User: An arginine on a loop of mouse RNA-binding protein 12B-A (Rbm12b1) sits among tyrosines and acidic side chains of an antibody Fv. What does this site want from a binder?

Target sequence: FYVHLKNLSLNTNKRDLRNLFRDTDLTNDQIKFVYKDERRTRYAFVMFKNQKDYNTALGLHKTVLQYRPVLIDPVSR

Starting Fv: VH: QVQLVQSGAEVKKPGASVKVSCKGSGYEFKDYYMHWVRQAPGQRLEWIGEINPNSGYTKYNQKFKGRVTLTVDISASTAYMELSSLRSEDTAVYYCARSAGYYDAFDIWGQGTLVTVSS VL: DVVMTQSPLSLPVTPGEPASISCRSSQSLVFSDDNTYLNWYLQKPGQSPQLLIYGVSNRFSGVPDRFSGSGSGTDFTLKISRVEAEDVGVYYCMQGTRYPYTFGQGTKVEIK

Co-folded model of the target and the binder:
């Protein structure tokens, strides 16, 4: 179960995302920030191990994190 | 209001250097990549490079590598582009542009700085 | 470098009529994150460029819905459903998939 996070602050780290998803069972190895070569982007992929955590994460769509609404989209792949 | 304000026009001789400033206001300066783009008279836009103000990461168009340096002064919310060994073909309007972070789209542009290189 | 080719380069239009601008890239603009880094800008006379469309088809904030973008891979289109006098200027496509970032030649839209 994958979600695509968009519009992240360039300063967002894995701890910030674990806190955002604190009602799920999320660890650092489930979080992958998207880079273009060495360039940090505002995208990340997060894998959830079960449907409950996945649905919880989708429900946080547009939650403000570091002054930006985080966009959370489902990923079929 | 989010704004980028650039330094004024410059007239330079071949072989000189120019340093253009770009002051950002109304937003968190270090949370956005700053890009530099130029436009020679009647020509297309040309990407020069980018800087991450927070980390200092830079990437340059290879066409300008060795002649361009991008820097920031975070305390002044100001980015700088320095272009050295100027040639007549470097005559252009130079823009700074903030990346929105969506698809590397440039959502805010400075007003442009005309740099004229002539003997 | 990825070459961006626009067509037409000059587009005289009558107000109220549709307009269509093509942009073709020499390589696919789909990045490994499955995003397509294709953006459109308008440079009005005497002004800096302004963002119109990002990620192929997403209108930037405040851009009227008469502007739409479409395409995939290497072939992209900007459409204006009903051109207004304020739409005059030069339209540029830009790719942000590969360094260096590159722009098309521009399409000058004018009222005839």
């Amino acid at each position: 179960f994958y979600v695509h996070l968009k519009n992240l602050s360039l300063n967002t780290n894995k701890r910030d995302l674990r806190n955002l998803f604190r009602d799920t069972d999320l660890t650092n190895d489930q979080i992958k920030f998207v880079y273009k070569d060495e360039r940090r982007t505002r995208y990340a992929f997060v894998m959830f191990k079960n449907q409950k955590d996945y649905n919880t994460a989708l429900g946080l769509h547009k939650t403000v994190l570091q002054y930006r609404p985080v966009l959370i989209d489902p990923v079929s792949r | 209001q989010v704004q980028l304000v650039q330094s004024g026009a410059e007239v330079k001789k071949p072989g000189a250097s120019v340093k253009v400033s770009c002051k950002g206001s109304g937003y968190e300066f270090k949370d956005y990549y700053m890009h530099w783009v130029r436009q020679a008279p009647g020509q297309r836009l040309e990407w020069i490079g980018e800087i991450n103000p927070n980390s200092g990461y830079t990437k340059y168009n290879q066409k300008f590598k060795g002649r361009v340096t991008l820097t920031v002064d975070i305390s002044a919310s100001t980015a700088y582009m320095e272009l050295s060994s100027l040639r007549s073909e470097d005559t252009a309007v130079y823009y700074c542009a903030r990346s929105a972070g969506y698809y590397d789209a440039f959502d805010i542009w400075g007003q442009g700085t005309l740099v004229t290189v002539s003997s | 470098d990825v070459v961006m080719t626009q067509s037409p380069l000059s587009l005289p239009v009558t107000p109220g009529e549709p307009a269509s601008i093509s942009c073709r890239s020499s390589q696919s603009l789909v990045f490994s994150d499955d995003n397509t880094y294709l953006n459109w800008y308008l440079q009005k006379p005497g002004q800096s460029p302004q963002l119109l469309i990002y990620g192929v088809s997403n209108r930037f904030s405040g851009v009227p819905d008469r502007f739409s973008g479409s395409g995939s891979g290497t072939d992209f289109t900007l459409k204006i459903s009903r051109v207004e006098a304020e739409d005059v200027g030069v339209y540029y496509c830009m790719q942000g998939t590969r360094y260096p970032y590159t722009f098309g030649q521009g399409t000058k839209v004018e009222i005839k």

Model: The structures and binding outcomes here are all predictions, with no measured affinities behind them. That arginine is Arg39, in a basic patch with Lys36, Arg40 and Arg42. Binder residues carry VH or VL, unprefixed residues are the target's, and numbering runs sequentially along each chain.

User: What happens with VH p.Ser99Asn and VL p.Gly96Asp?

Model: Computed binding goes down, so the start remains the running best. VH Ser99, in CDR-H3, only grazes Arg39, while VL Gly96, in CDR-L3, hydrogen-bonds to Lys36 through its backbone. The variant has no reliable pose. A side chain may fit poorly where the glycine sits, but the two effects cannot be separated.

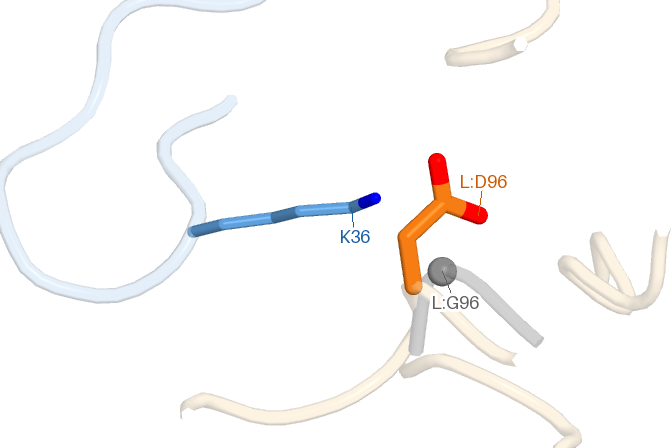
VL p.Gly96Asp beside Lys36, with the old residue gray, the new one orange and target residues blue. The close-ups each come from a single predicted structure, whose polar contacts are dashed; the text counts only contacts that most of the models share.

User: And VH p.Ser99Glu with VL p.Phe31Met?

Model: Computed binding holds about level, and neither mutation is kept. VH Glu99 forms a salt bridge with Arg39, and VL Met31, in CDR-L1, lies against Lys36 as the phenylalanine does. Contacts appear with Asn11 and Arg77, while VH Glu50 stops packing against Arg39. An added charge pair does not guarantee a gain.

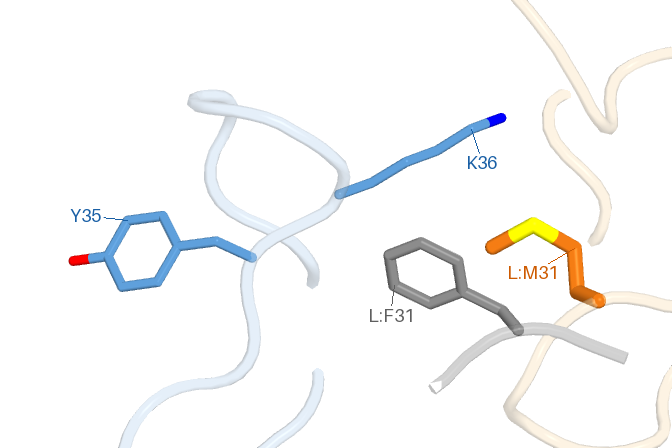
VL p.Phe31Met with Tyr35 and Lys36.

User: What about VH p.Ser99Asp with VL p.Phe31His?

Model: Computed binding goes up, making this variant the running best. VH Asp99 pairs with Arg39, VL His31 rests against Lys36, and VH Asn54 gains packing with Asn11. VH Glu50 again loses its packing, and hydrogen bonds from VL Tyr99 to Arg39 and VL Tyr101 to Lys36 disappear. The shorter acid may fit better than glutamate, or histidine may suit these polar surroundings; neither mutation earns the credit alone.

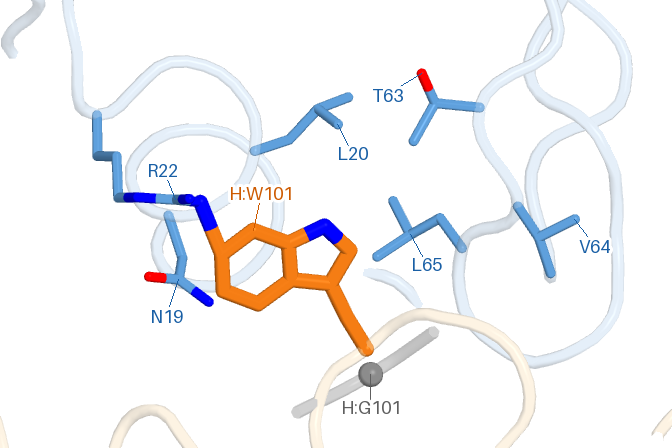
VH p.Gly101Trp, from a separate variant, with the old binder laid onto the new pose near Asn19, Leu20 and Arg22.

User: Stepping back to the variant just before that one, how do VH p.Gly101Trp and VL p.Tyr99Arg fare against the start?

Model: That pair sends computed binding down and is dropped. VH Gly101 lightly brushes Arg42 and Tyr43, and VL Tyr99 hydrogen-bonds to Arg39. No dependable pose emerges, though tryptophan could crowd CDR-H3 and arginine could repel the basic patch. The design carried forward is the one with VH Asp99 and VL His31.

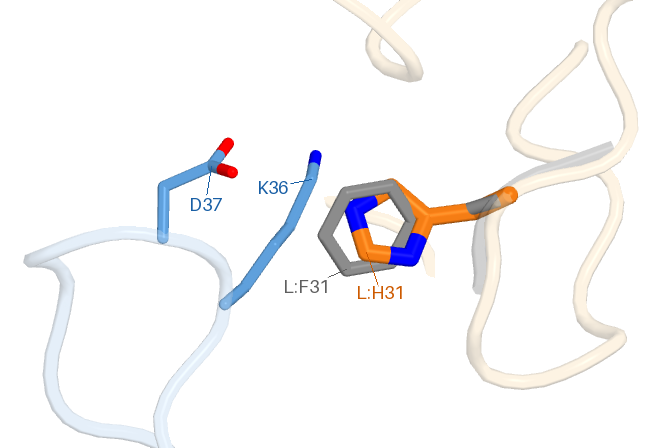
VL p.Phe31His near Lys36 and Asp37, with the old binder laid onto the new pose.

User: From that running best, what does VH p.Asp99Met do?

Model: Computed binding goes down sharply. Methionine cannot replace the salt bridge to Arg39, and the Fv's placement becomes uncertain. This single mutation suggests that a short acid suits the position far better than a long hydrophobic chain. The aspartate stays.

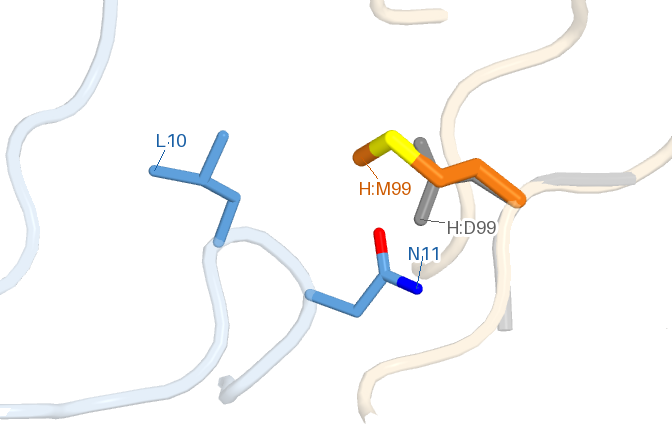
VH p.Asp99Met near Leu10 and Asn11, with the old binder superimposed on the new pose.

User: How does VH p.Asn52Ile fare?

Model: Down goes computed binding, by a wide margin, so the asparagine is retained. VH Asn52, in CDR-H2, makes only glancing contact with Leu10, and the variant cannot be placed with confidence. The contacts do not explain so large a loss; perhaps branched isoleucine disturbs the loop's shape.

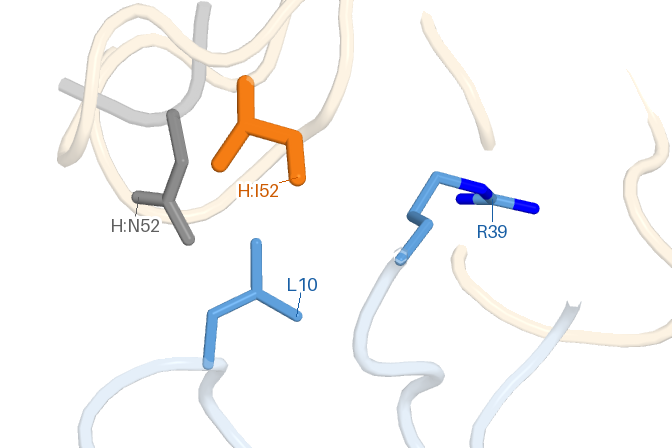
VH p.Asn52Ile with Leu10 and Arg39.

User: What comes of VH p.Asp104Gln?

Model: Computed binding goes far down, and the mutation is discarded. VH Asp104, in CDR-H3, forms salt bridges with both Lys36 and Arg39. Glutamine can hydrogen-bond but has no charge, and it yields no trustworthy pose. The negative charge between those basic residues probably matters.

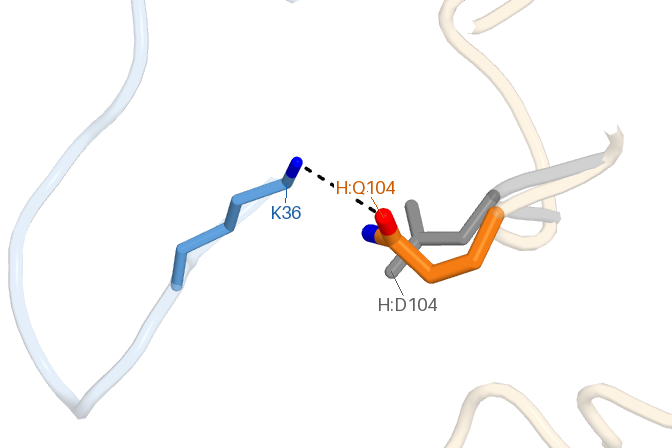
VH p.Asp104Gln beside Lys36, with the old binder overlaid on the new pose.

User: And VH p.Lys30Asn?

Model: Computed binding is essentially unchanged, and the running best stands. VH Lys30, in CDR-H1, hardly reaches Asn11, whereas asparagine hydrogen-bonds to it. Meanwhile VH Tyr32 loses its hydrogen bond to Arg68, which may cancel the benefit.

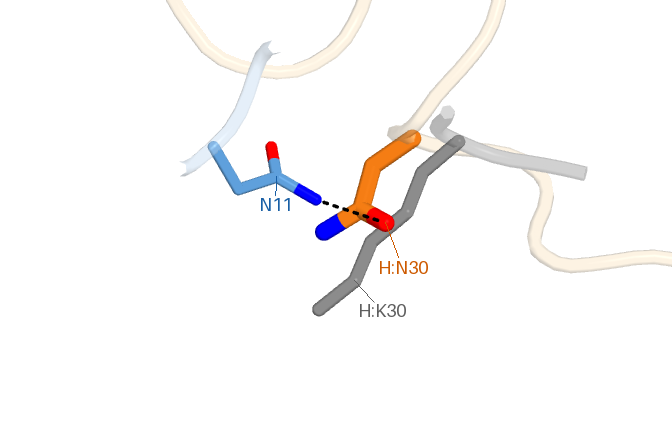
VH p.Lys30Asn beside Asn11.

User: What about VH p.Lys30Thr?

Model: Here computed binding goes up, and threonine joins the running best. It also hydrogen-bonds to Asn11, but the bond between VH Tyr32 and Arg68 survives. The likely advantage is a small polar side chain that adds a contact without costing a neighbor one.

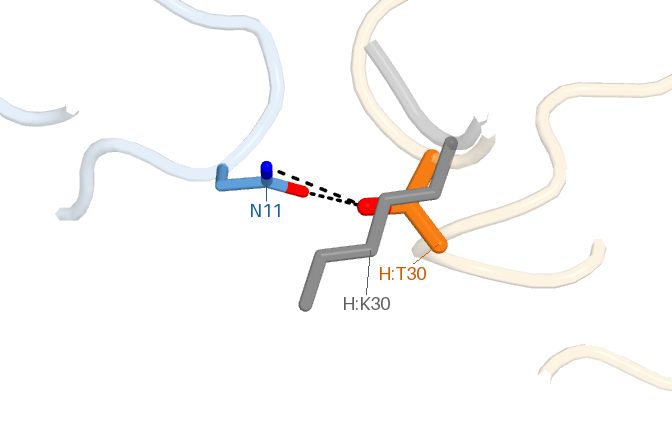
VH p.Lys30Thr beside Asn11.

User: What does VH p.Asn54Ser do?

Model: It leaves computed binding about where it is, and is not carried forward. VH Asn54, in CDR-H2, hydrogen-bonds to Asn11 and packs against it; serine bonds to the backbone of Leu10 instead. Elsewhere, VH Lys59 gains a salt bridge to Glu38, VH Tyr33 leans on Arg40, and VL Tyr99 on Arg39. This looks like an even trade.

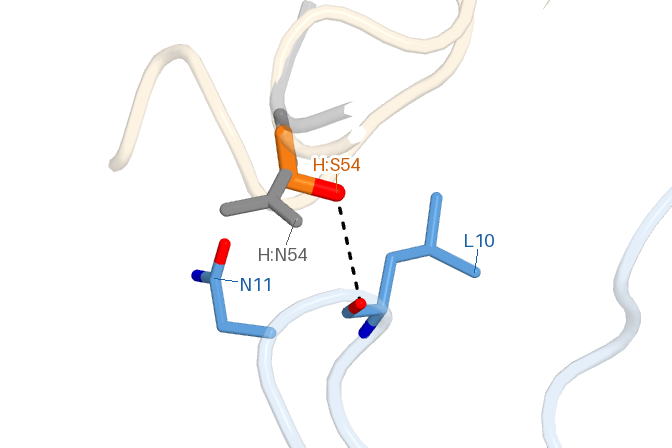
VH p.Asn54Ser with Leu10 and Asn11.

User: How about VH p.Ala100Glu?

Model: With this mutation computed binding goes up, giving a new running best. VH Ala100, in CDR-H3, has no consistent target contact, while the glutamate hydrogen-bonds to Arg42 through its own backbone. Nearby, VH Tyr102 gains a hydrogen bond to Asn7 and settles against Arg42 and Tyr43. No new salt bridge appears, so the gain may come from a better-seated loop or general attraction to the basic surface.

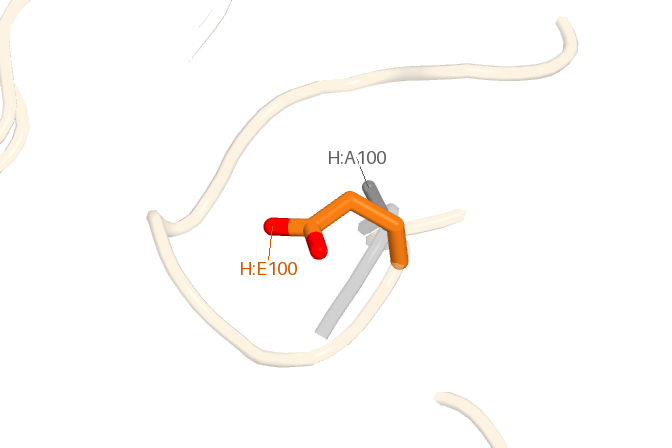
VH p.Ala100Glu, with no target residue close enough to draw.

User: What happens with VH p.Asp31Tyr and VH p.Asn54Met together?

Model: Computed binding goes down steeply, and both are rejected. VH Asp31, in CDR-H1, forms salt bridges with Arg42 and Arg68 and hydrogen-bonds to Ser9 and the backbone of Leu10. VH Asn54 bonds to Asn11. The variant has no credible pose. Losing the well-connected aspartate is a plausible cause, but methionine may contribute.

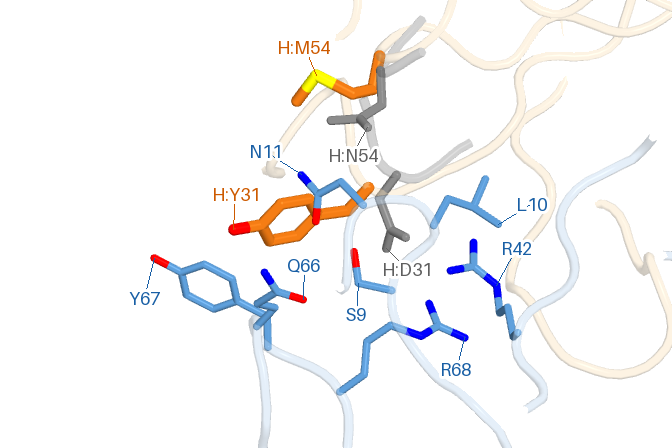
VH p.Asp31Tyr and VH p.Asn54Met among residues including Ser9, Leu10, Asn11, Arg42 and Arg68.

User: And VH p.Tyr33Glu with VH p.Asn54Ser?

Model: The pair drives computed binding far down, leaving the running best intact. VH Tyr33 lies against Leu10 and Arg39 and hydrogen-bonds to the backbone of Arg40; the variant's contacts are uncertain. Since the serine alone is neutral in an earlier background, losing the aromatic ring is the likelier cause, even with an acid in its place.

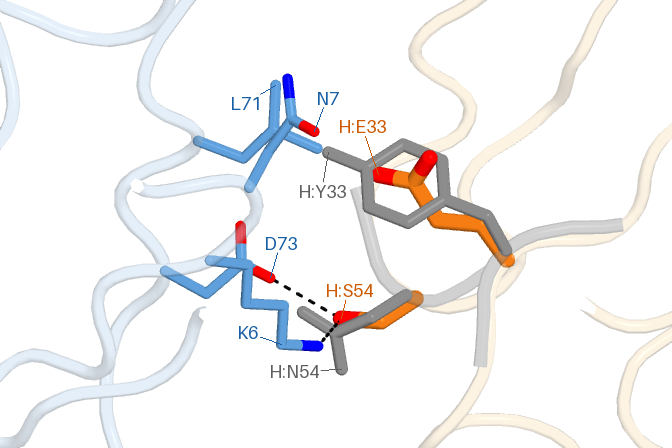
VH p.Tyr33Glu and VH p.Asn54Ser near Lys6, Asn7, Leu71 and Asp73, with the old binder laid onto the new pose.

User: What about VH p.Tyr32Glu with VL p.Tyr99Asn?

Model: Computed binding goes down heavily, and neither is kept. VH Tyr32 hydrogen-bonds to Arg68, while VL Tyr99 now only skims Arg39. Glutamate may lack the ring's reach and shape, but without a reliable pose or separate variants, the cause stays open.

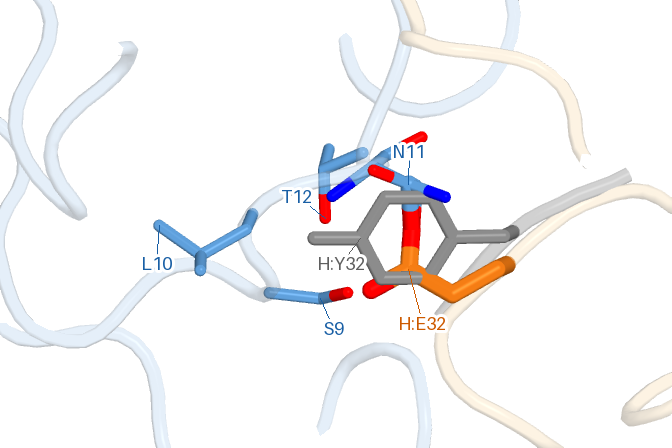
VH p.Tyr32Glu near Ser9, Leu10, Asn11 and Thr12, with the old binder overlaid on the new pose.

User: Which design ranks highest overall?

Model: The one carrying VH p.Lys30Thr, VH p.Ser99Asp, VH p.Ala100Glu and VL p.Phe31His. Its computed binding is far above the start's, and its interface is predicted with moderate confidence.

Its sequence: VH: QVQLVQSGAEVKKPGASVKVSCKGSGYEFTDYYMHWVRQAPGQRLEWIGEINPNSGYTKYNQKFKGRVTLTVDISASTAYMELSSLRSEDTAVYYCARDEGYYDAFDIWGQGTLVTVSS VL: DVVMTQSPLSLPVTPGEPASISCRSSQSLVHSDDNTYLNWYLQKPGQSPQLLIYGVSNRFSGVPDRFSGSGSGTDFTLKISRVEAEDVGVYYCMQGTRYPYTFGQGTKVEIK

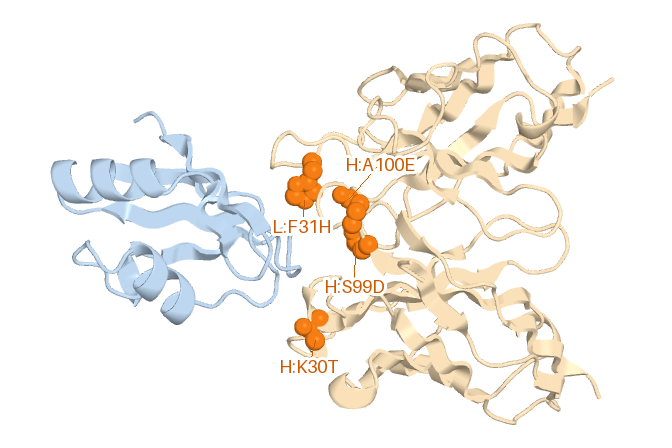
The whole final complex, with the target pale blue, the binder pale orange and side chains that differ from the start as orange spheres.

User: So what does this target want?

Model: The predictions favor well-placed acids: VH Glu50 and VH Asp99 at Arg39, VH Asp104 between Lys36 and Arg39, and VH Asp31 at Arg42 and Arg68. They also favor glutamate at VH 100 and threonine at VH 30, facing Asn11. VH Tyr33 and VH Tyr102 supply aromatic packing, VH Tyr32 reaches Arg68, and VL His31, VL Tyr37, VL Gly96 and VL Tyr101 surround Lys36.

They disfavor neutralizing the CDR-H3 aspartates or putting isoleucine at VH 52. Less certainly, since those mutations come in pairs, they disfavor enlarging the interface glycines or trading the CDR-H1 tyrosines for more negative charge.